Antibody Fv variants against an HTH arsR-type domain-containing protein

Target, HTH arsR-type domain-containing protein: MTRPTGDDLVEVLAALANPLRLRIVATLAGGRDYVSHLAREIGISRPLLHMHLQRLEAAGLVVGTLELSADGKAMKYYEVAEFDVRLTASTLAEAAQTLTDPEKGPGRKERS

Starting Fv, with heavy (HC) and light (LC) chains each numbered sequentially: VH: QITLKESGPTLVKPTQTLTLTCTVSGFSVSTSIVHWIRQPPGKALEWLGVIDDEGLKAYNAAFMSRLTITKDNSKNQVVLTMNNMDPVDTATYYCARDFLGKSYFDYWGQGTLVTVSS VL: DIQMTQSPSSLSASVGDRVTITCKASQDIDGGLAWYQQKPGKAPKLLIYDASTRFTGVPDRFSGSGYGTDFTFTISSLQPEDIATYFCQQAYGNPATFGQGTKLEIK

Modelled complex:
Amino acid sequence: MTRPTGDDLVEVLAALANPLRLRIVATLAGGRDYVSHLAREIGISRPLLHMHLQRLEAAGLVVGTLELSADGKAMKYYEVAEFDVRLTASTLAEAAQTLTDPEKGPGRKERS
Amino acid sequence: QITLKESGPTLVKPTQTLTLTCTVSGFSVSTSIVHWIRQPPGKALEWLGVIDDEGLKAYNAAFMSRLTITKDNSKNQVVLTMNNMDPVDTATYYCARDFLGKSYFDYWGQGTLVTVSS
Amino acid sequence: DIQMTQSPSSLSASVGDRVTITCKASQDIDGGLAWYQQKPGKAPKLLIYDASTRFTGVPDRFSGSGYGTDFTFTISSLQPEDIATYFCQQAYGNPATFGQGTKLEIK
Repeated sequence: MTRPTGDDLVEVLAALANPLRLRIVATLAGGRDYVSHLAREIGISRPLLHMHLQRLEAAGLVVGTLELSADGKAMKYYEVAEFDVRLTASTLAEAAQTLTDPEKGPGRKERS
Repeated sequence: QITLKESGPTLVKPTQTLTLTCTVSGFSVSTSIVHWIRQPPGKALEWLGVIDDEGLKAYNAAFMSRLTITKDNSKNQVVLTMNNMDPVDTATYYCARDFLGKSYFDYWGQGTLVTVSS
Repeated sequence: DIQMTQSPSSLSASVGDRVTITCKASQDIDGGLAWYQQKPGKAPKLLIYDASTRFTGVPDRFSGSGYGTDFTFTISSLQPEDIATYFCQQAYGNPATFGQGTKLEIK
């Protein structure tokens, strides 16, 4: 993701407007991680981490993958998605042209 | 002095929808994480779900098809809605504040007993 | 879900006794465990979190230990006001789950 629409840009900025989610992204930038270890690294419970990861994934900033461990346990891994978004007055003006009417608000087309 | 207080009906008929309101004082729901937990008579406590400071939610999978948690920051309230009540849902219902984002519960409401009966 | 199995289910002891309650998780939960005290008709009170850390204002006669699957809660010298049911709770998994409780009585 390099040139989001205005509505997608709002979702990205809202997802990153939280110090905890910024730390989650920063931790995952150092390598993919499974949910229980990531929760310990961040210092929050798995239910709360799940909420944050869903918010980040909906904004296209992280991707979750389900894998089997050697002993057959299902483990959910997360990694940063490919994104490079530049924030300048001109890119914001360009993105703003695609904003939808707040009254109709399209919402996110996908979630996972 | 931090308080939480559950309010709502104490008797519900099977198939009806339960709505409980948690009103908090001494802290703000806009900056806190609040959980709902219930205790069936003589049984272990059951975690139902959570709503965080931004309004993000997570639910116990066993209840998530019937369960909605919402909040109103201006009223300092968290609301639990549970559809299609059954006699097995008879329990004392608590709201509780999250401690440190770790799903430990440092302050609890006094609880409200909800009986589901014909 | 992670099952939490407490033992014993009930316990009778004298004032001044050392009381020990155990909690076993059905899978490794690291140190993600809390202990609560619940008196009849009252909400639980948090005593111990992260397996061994006392919550603010909790007397030092209450302690916890363990890591992984096996956890222990101890009252070093039982007091009359300690009559209650005690629960463990894991905060590692989703959902959070609770032990069935240990009812503590004074002889």

All structures and binding outcomes here are computed, not measured.

Step 1. From what the model says, leucine in place of HC Ser103 likely diminishes binding. This CDR-H3 serine hydrogen-bonds to target Ser45, whereas leucine, lacking a hydroxyl, rests against target Pro47. LC Tyr92 gains a backbone hydrogen bond to target Arg46, but HC Ile33 and HC Leu56 lose their packing on target Leu48 and Met51, respectively. The starting design remains the running best.

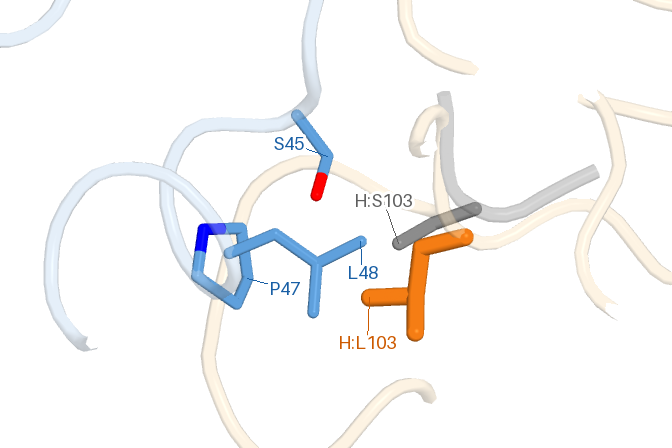
Leucine (orange) in place of HC Ser103 (gray), with target Ser45, Pro47 and Leu48 (blue). The close-ups each come from a single predicted structure, whose polar contacts are dashed; the discussion ignores those that don't recur across predictions.

Step 2. The variant with aspartate in place of HC Ile33 and glycine in place of HC Asp52 is predicted to perform far worse than the running best. The original residues, in CDR-H1 and CDR-H2, lie against target Leu48 and Met51. The variant cannot be placed reliably, perhaps because a charge and a gap suit this hydrophobic patch poorly. Neither is kept.

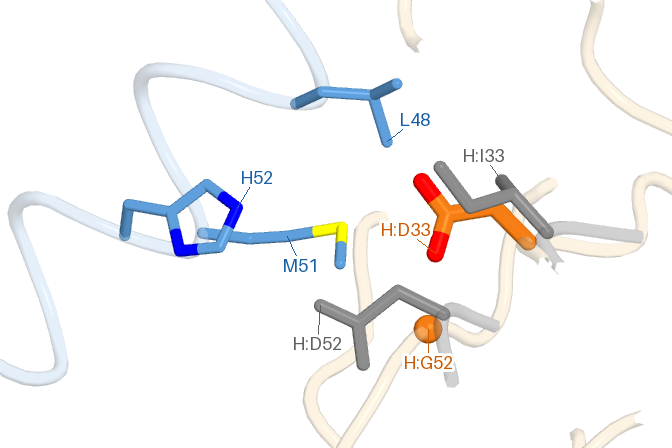
Aspartate at HC 33 and glycine at HC 52, with target Leu48, Met51 and His52.

Step 3. With alanine in place of HC Ser103 and arginine in place of LC Tyr92, predicted binding deteriorates sharply, leaving no dependable pose. Alanine cannot keep the hydrogen bond to target Ser45, and arginine brings a like charge toward target Arg46, where the CDR-L3 tyrosine packs. Either could be responsible, and both are dropped.

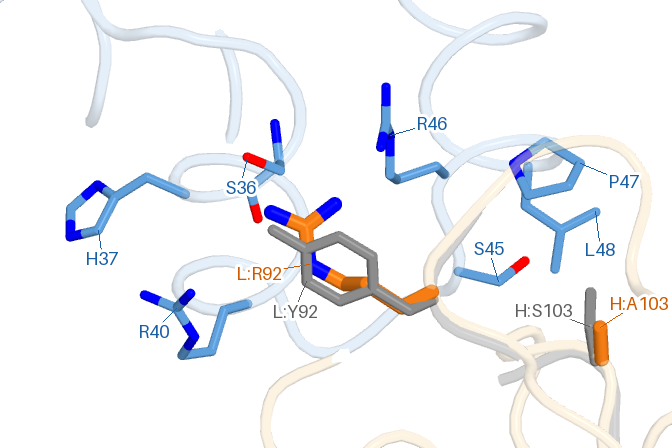
Alanine at HC 103 and arginine at LC 92, overlaid on the earlier pose, with target Arg40, Ser45 and Arg46.

Step 4. Change: valine in place of HC Ser103. Expected hold on the target: much looser. No reliable complex emerges, and serine stays. Like leucine and alanine, valine has no hydroxyl to offer target Ser45, which suggests that this hydrogen bond matters.

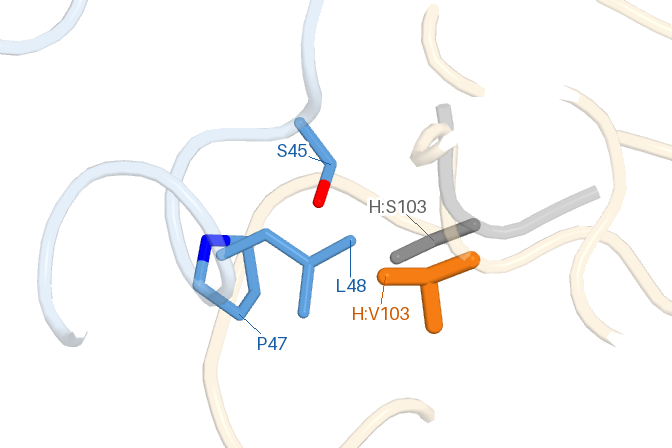
Valine at HC 103, with target Ser45, Pro47 and Leu48.

Step 5. According to the model, proline in place of HC Asp98 likely weakens binding greatly. This CDR-H3 aspartate only grazes target Leu48, so direct contacts do not explain why the pose becomes uncertain. Proline may distort the loop, and it is discarded.

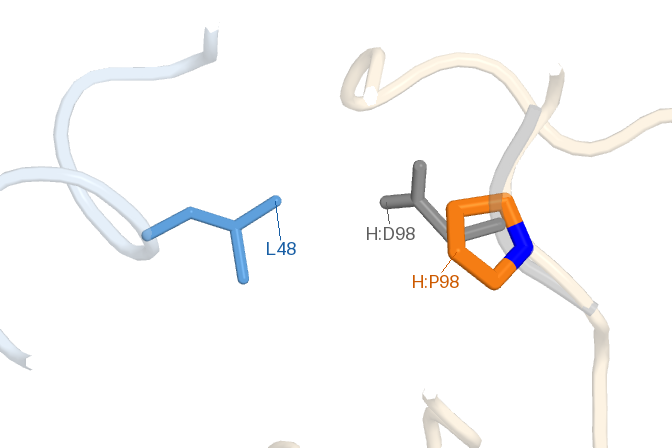
Proline at HC 98, overlaid on the earlier pose, with target Leu48.

Step 6. The variant with serine in place of HC Asp98 performs far worse than the running best in the model and is set aside. Serine lacks proline's backbone restriction, yet the pose is again unresolved. Aspartate may contribute something beyond its slight touch on target Leu48.

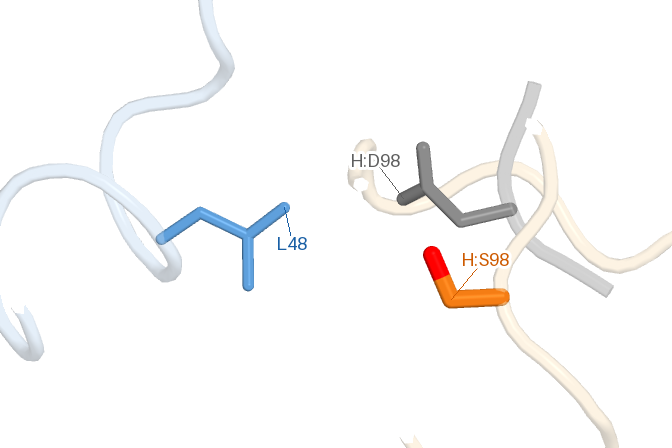
Serine at HC 98, with target Leu48.

Step 7. With methionine in place of HC Glu54 and valine in place of HC Ala58, modelled binding falls steeply, without a trustworthy pose. Methionine cannot reproduce the CDR-H2 glutamate's hydrogen bond to target Asn18 and salt bridge with target Arg21. Valine adds branching where alanine meets target Met51. Their effects cannot be separated, and neither carries forward.

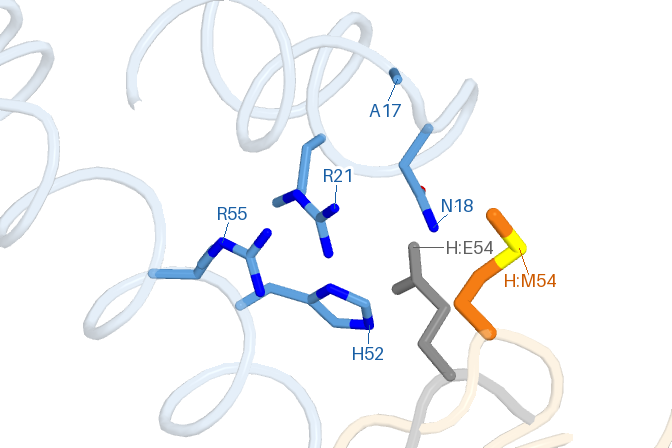
Methionine at HC 54, with target Asn18 and Arg21.

Step 8. Change: arginine in place of HC Asp52 and glutamate in place of LC Asp30. Predicted hold: much looser, with no settled placement. Arginine adds bulk and reverses the charge beside target Met51, while glutamate lengthens the CDR-L1 side chain that pairs with target Arg40. Either might disturb the fit, so the cause stays open. Both are dropped.

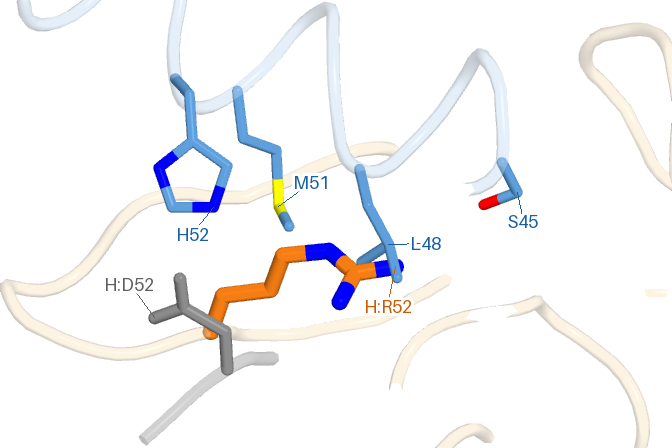
Arginine at HC 52, overlaid on the earlier pose, with target Leu48, Met51 and His52.

Step 9. The model indicates that valine in place of HC Leu56 likely diminishes binding severely. This CDR-H2 leucine spans target Met51 and Arg55. The variant gives no credible complex, but the shorter valine plausibly cannot reach both. Leucine stays.

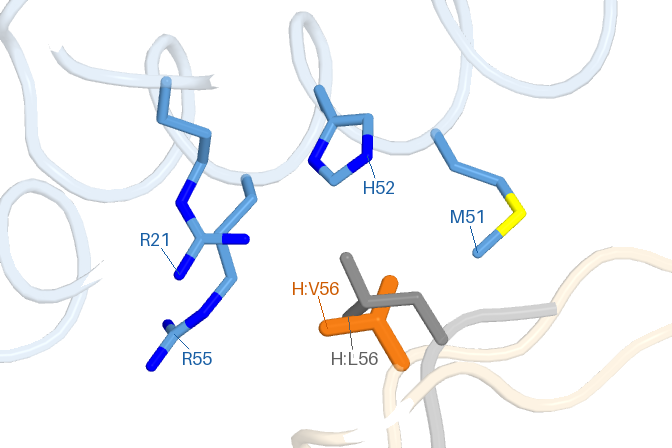
Valine at HC 56, with target Met51 and Arg55.

Step 10. The variant with tyrosine in place of HC Asp98 is computed to fare far worse than the running best, and its pose is uncertain. An aromatic ring near target Leu48 is no more tolerated than proline or serine. Aspartate stays, and one inference is that it supports the shape of CDR-H3.

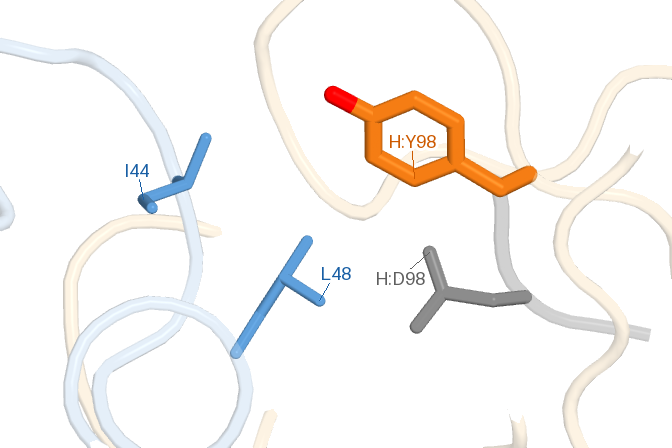
Tyrosine at HC 98, with target Ile44 and Leu48.

Step 11. With aspartate in place of LC Tyr92, predicted binding improves. Packing on target Arg46 gives way to a salt bridge with target Arg40, so an acid appears to suit this basic patch. New packing also forms from HC framework Trp47 to target Pro47, LC Asp30 to target Arg40, and LC Asn94 to target Arg46. This becomes the running best.

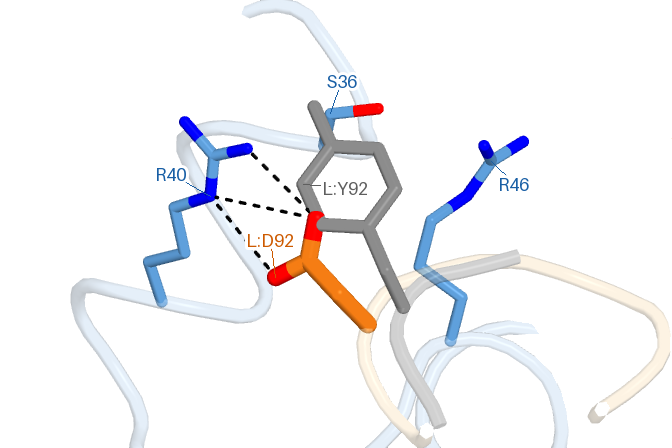
Aspartate at LC 92, with target Ser36, Arg40 and Arg46.

Step 12. Change: tryptophan in place of HC Asp98 and tyrosine in place of HC Gly101. Modelled hold: much looser, with no reliable pose. The glycine forms a backbone-to-backbone hydrogen bond with target Ser45, a close approach that a ring might obstruct. However, replacing the aspartate could alone account for the result. Neither is kept.

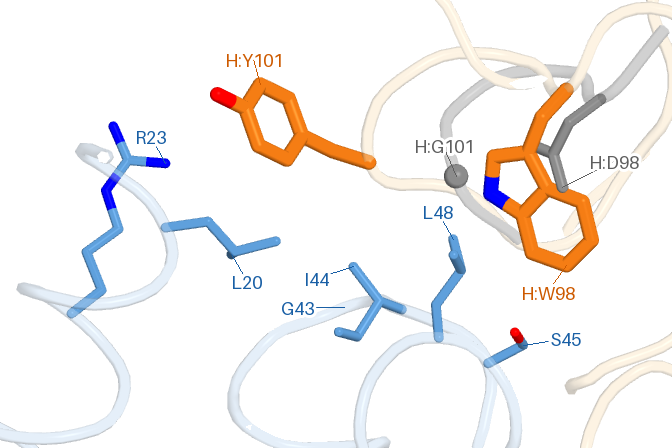
Tryptophan at HC 98 and tyrosine at HC 101, with target Ile44, Ser45 and Leu48.

Step 13. From what the model says, proline in place of LC Asp92 with asparagine in place of LC Gly93 likely reduces binding greatly. Proline hydrogen-bonds to target Arg46 through their backbones. Asparagine also bonds to and packs on that arginine, which glycine only brushes. These gains seem not to offset losing the salt bridge to target Arg40 and the packing of LC Asp30 and LC Asn94 on target Arg40 and Arg46. The pair is dropped.

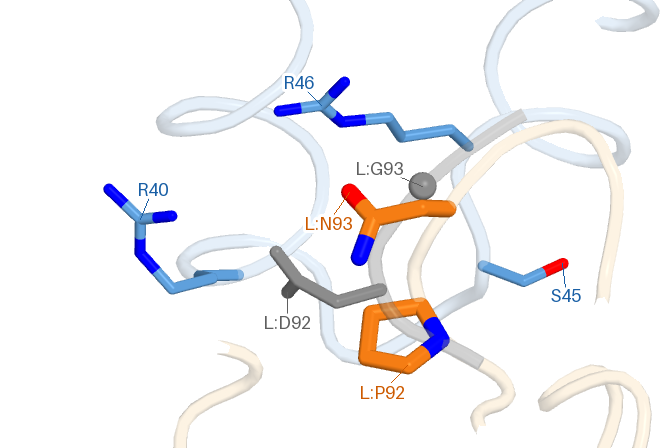
Proline at LC 92 and asparagine at LC 93, with target Arg40, Ser45 and Arg46.

Step 14. The variant with phenylalanine in place of HC Ala58 is predicted to perform on par with the running best. Alanine packs only on target Met51, while the ring also covers target Pro47 and His50. HC Glu54 loses its hydrogen bond to target Asn18, possibly cancelling the gain. The running best is unchanged.

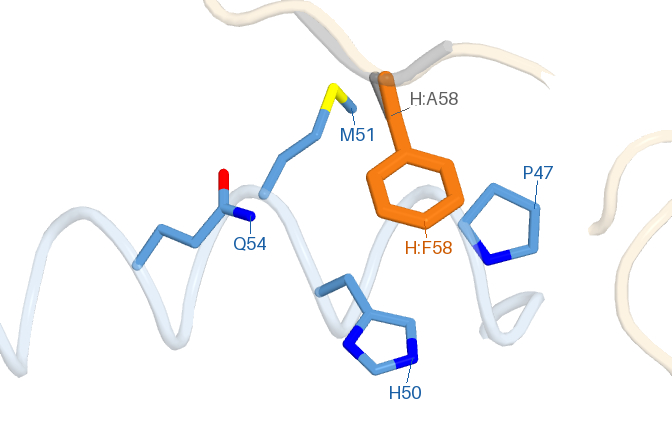
Phenylalanine at HC 58, with target Pro47, His50 and Met51.

Step 15. With asparagine in place of HC Asp52, computed binding improves. Both residues lie against target Met51, and HC Ala58 loses its packing there, so the contacts do not explain the gain. A neutral amide may be easier to bury beside methionine than a carboxylate. The replacement joins the running best.

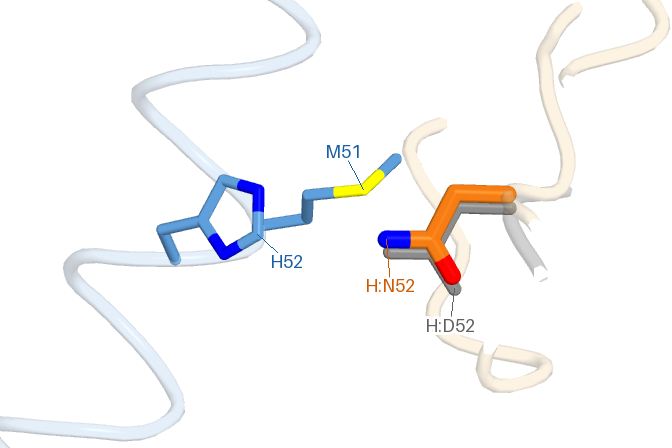
Asparagine at HC 52, with target Met51 and His52.

Step 16. Change: valine in place of HC Leu56, now alongside HC Asn52 and LC Asp92. Expected hold: much looser. As in step 9, no dependable pose results, reinforcing the inference that packing on target Met51 and Arg55 needs leucine's reach. Leucine is retained.

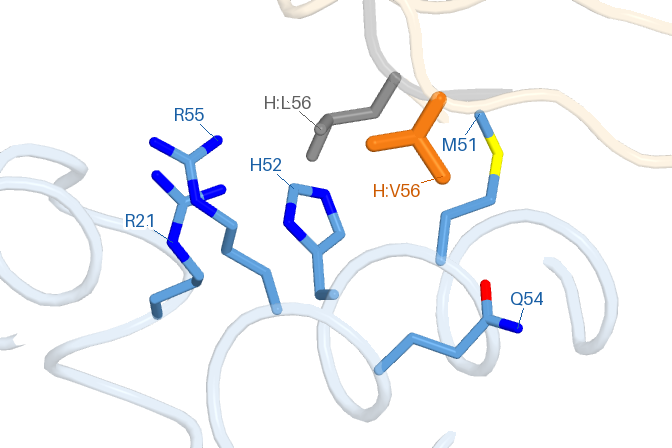
Valine at HC 56, with target Met51, Gln54 and Arg55.

Step 17. According to the model, phenylalanine in place of HC Ala58 with tyrosine in place of LC Asp30 likely enhances binding. Phenylalanine covers target Pro47, His50 and Met51, which alanine now only skims, and HC Val50 regains packing on target Met51. Tyrosine still lies against target Arg40 but gives up the salt bridge. Phenylalanine alone makes little difference in step 14, on a different background, so neither replacement can take sole credit. Both enter the running best.

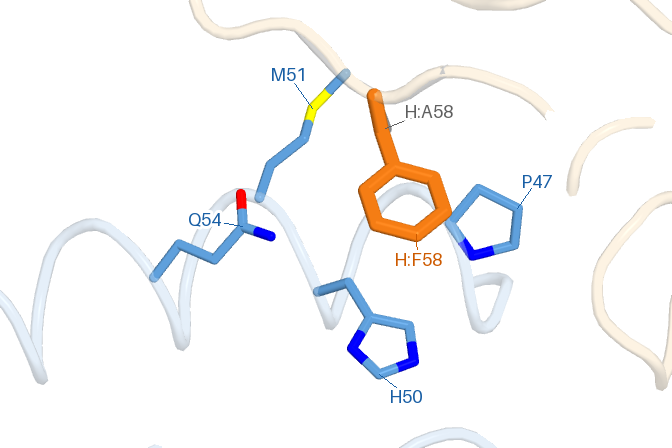
Phenylalanine at HC 58, with target Pro47, His50, Met51 and Gln54.

Step 18. The variant with leucine in place of HC Phe58 and phenylalanine in place of LC Asp92 is predicted to perform far worse than the running best. Leucine keeps only target Pro47. Phenylalanine trades the salt bridge with target Arg40 for packing on target Ser36 and Arg46 and a backbone hydrogen bond to the latter. HC Ile33, Trp47 and Val50 lose packing on target Leu48, Pro47 and Met51, respectively. Either replacement may contribute, and neither is kept.

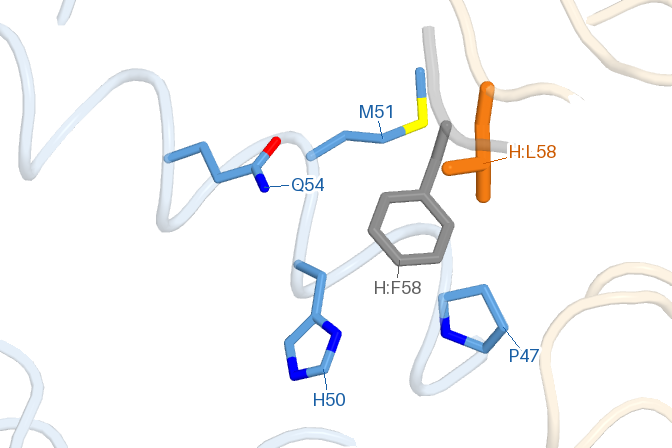
Leucine at HC 58, with target Pro47, His50 and Met51.

The overall best is the step 17 design, carrying HC Asn52, HC Phe58, LC Tyr30 and LC Asp92. It has a confidently modelled interface and is predicted to bind far better than the start.

Final sequence: VH: QITLKESGPTLVKPTQTLTLTCTVSGFSVSTSIVHWIRQPPGKALEWLGVINDEGLKFYNAAFMSRLTITKDNSKNQVVLTMNNMDPVDTATYYCARDFLGKSYFDYWGQGTLVTVSS VL: DIQMTQSPSSLSASVGDRVTITCKASQDIYGGLAWYQQKPGKAPKLLIYDASTRFTGVPDRFSGSGYGTDFTFTISSLQPEDIATYFCQQADGNPATFGQGTKLEIK

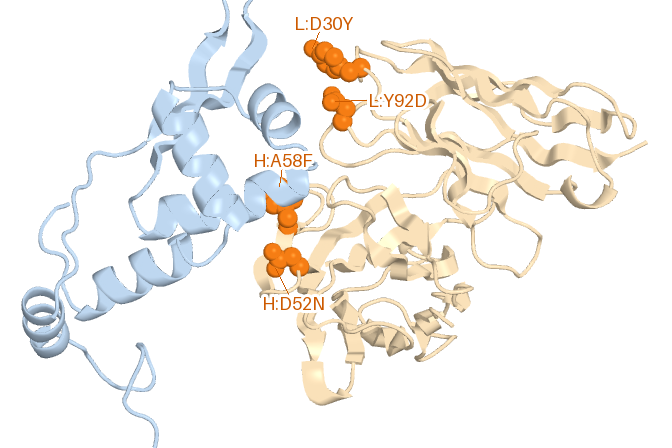
The whole final complex, target pale blue and binder pale orange, with side chains that differ from the start as orange spheres.

The predictions favor a largely hydrophobic surface over the target helix bearing Pro47, Leu48 and Met51. HC Ile33, Trp47, Val50, Leu56 and Phe58 supply it, with neutral asparagine preferred to aspartate at HC 52. Polar contacts surround this core: HC Glu54 meets target Asn18 and Arg21, while the HC Gly101 backbone and HC Ser103 hydroxyl engage target Ser45. Toward target Arg40, they favor an acid at LC 92, with LC Tyr30 packing alongside and LC Asn94 against target Arg46 and Pro47.

They disfavor shortening HC Leu56 to valine, making HC Ser103 nonpolar, and replacing HC Asp98, despite its minimal contact. On the weaker evidence of paired replacements, they also disfavor removing the acids at HC 54 and LC 92, putting a charge at HC 33, or adding bulk at HC 52 or HC 101.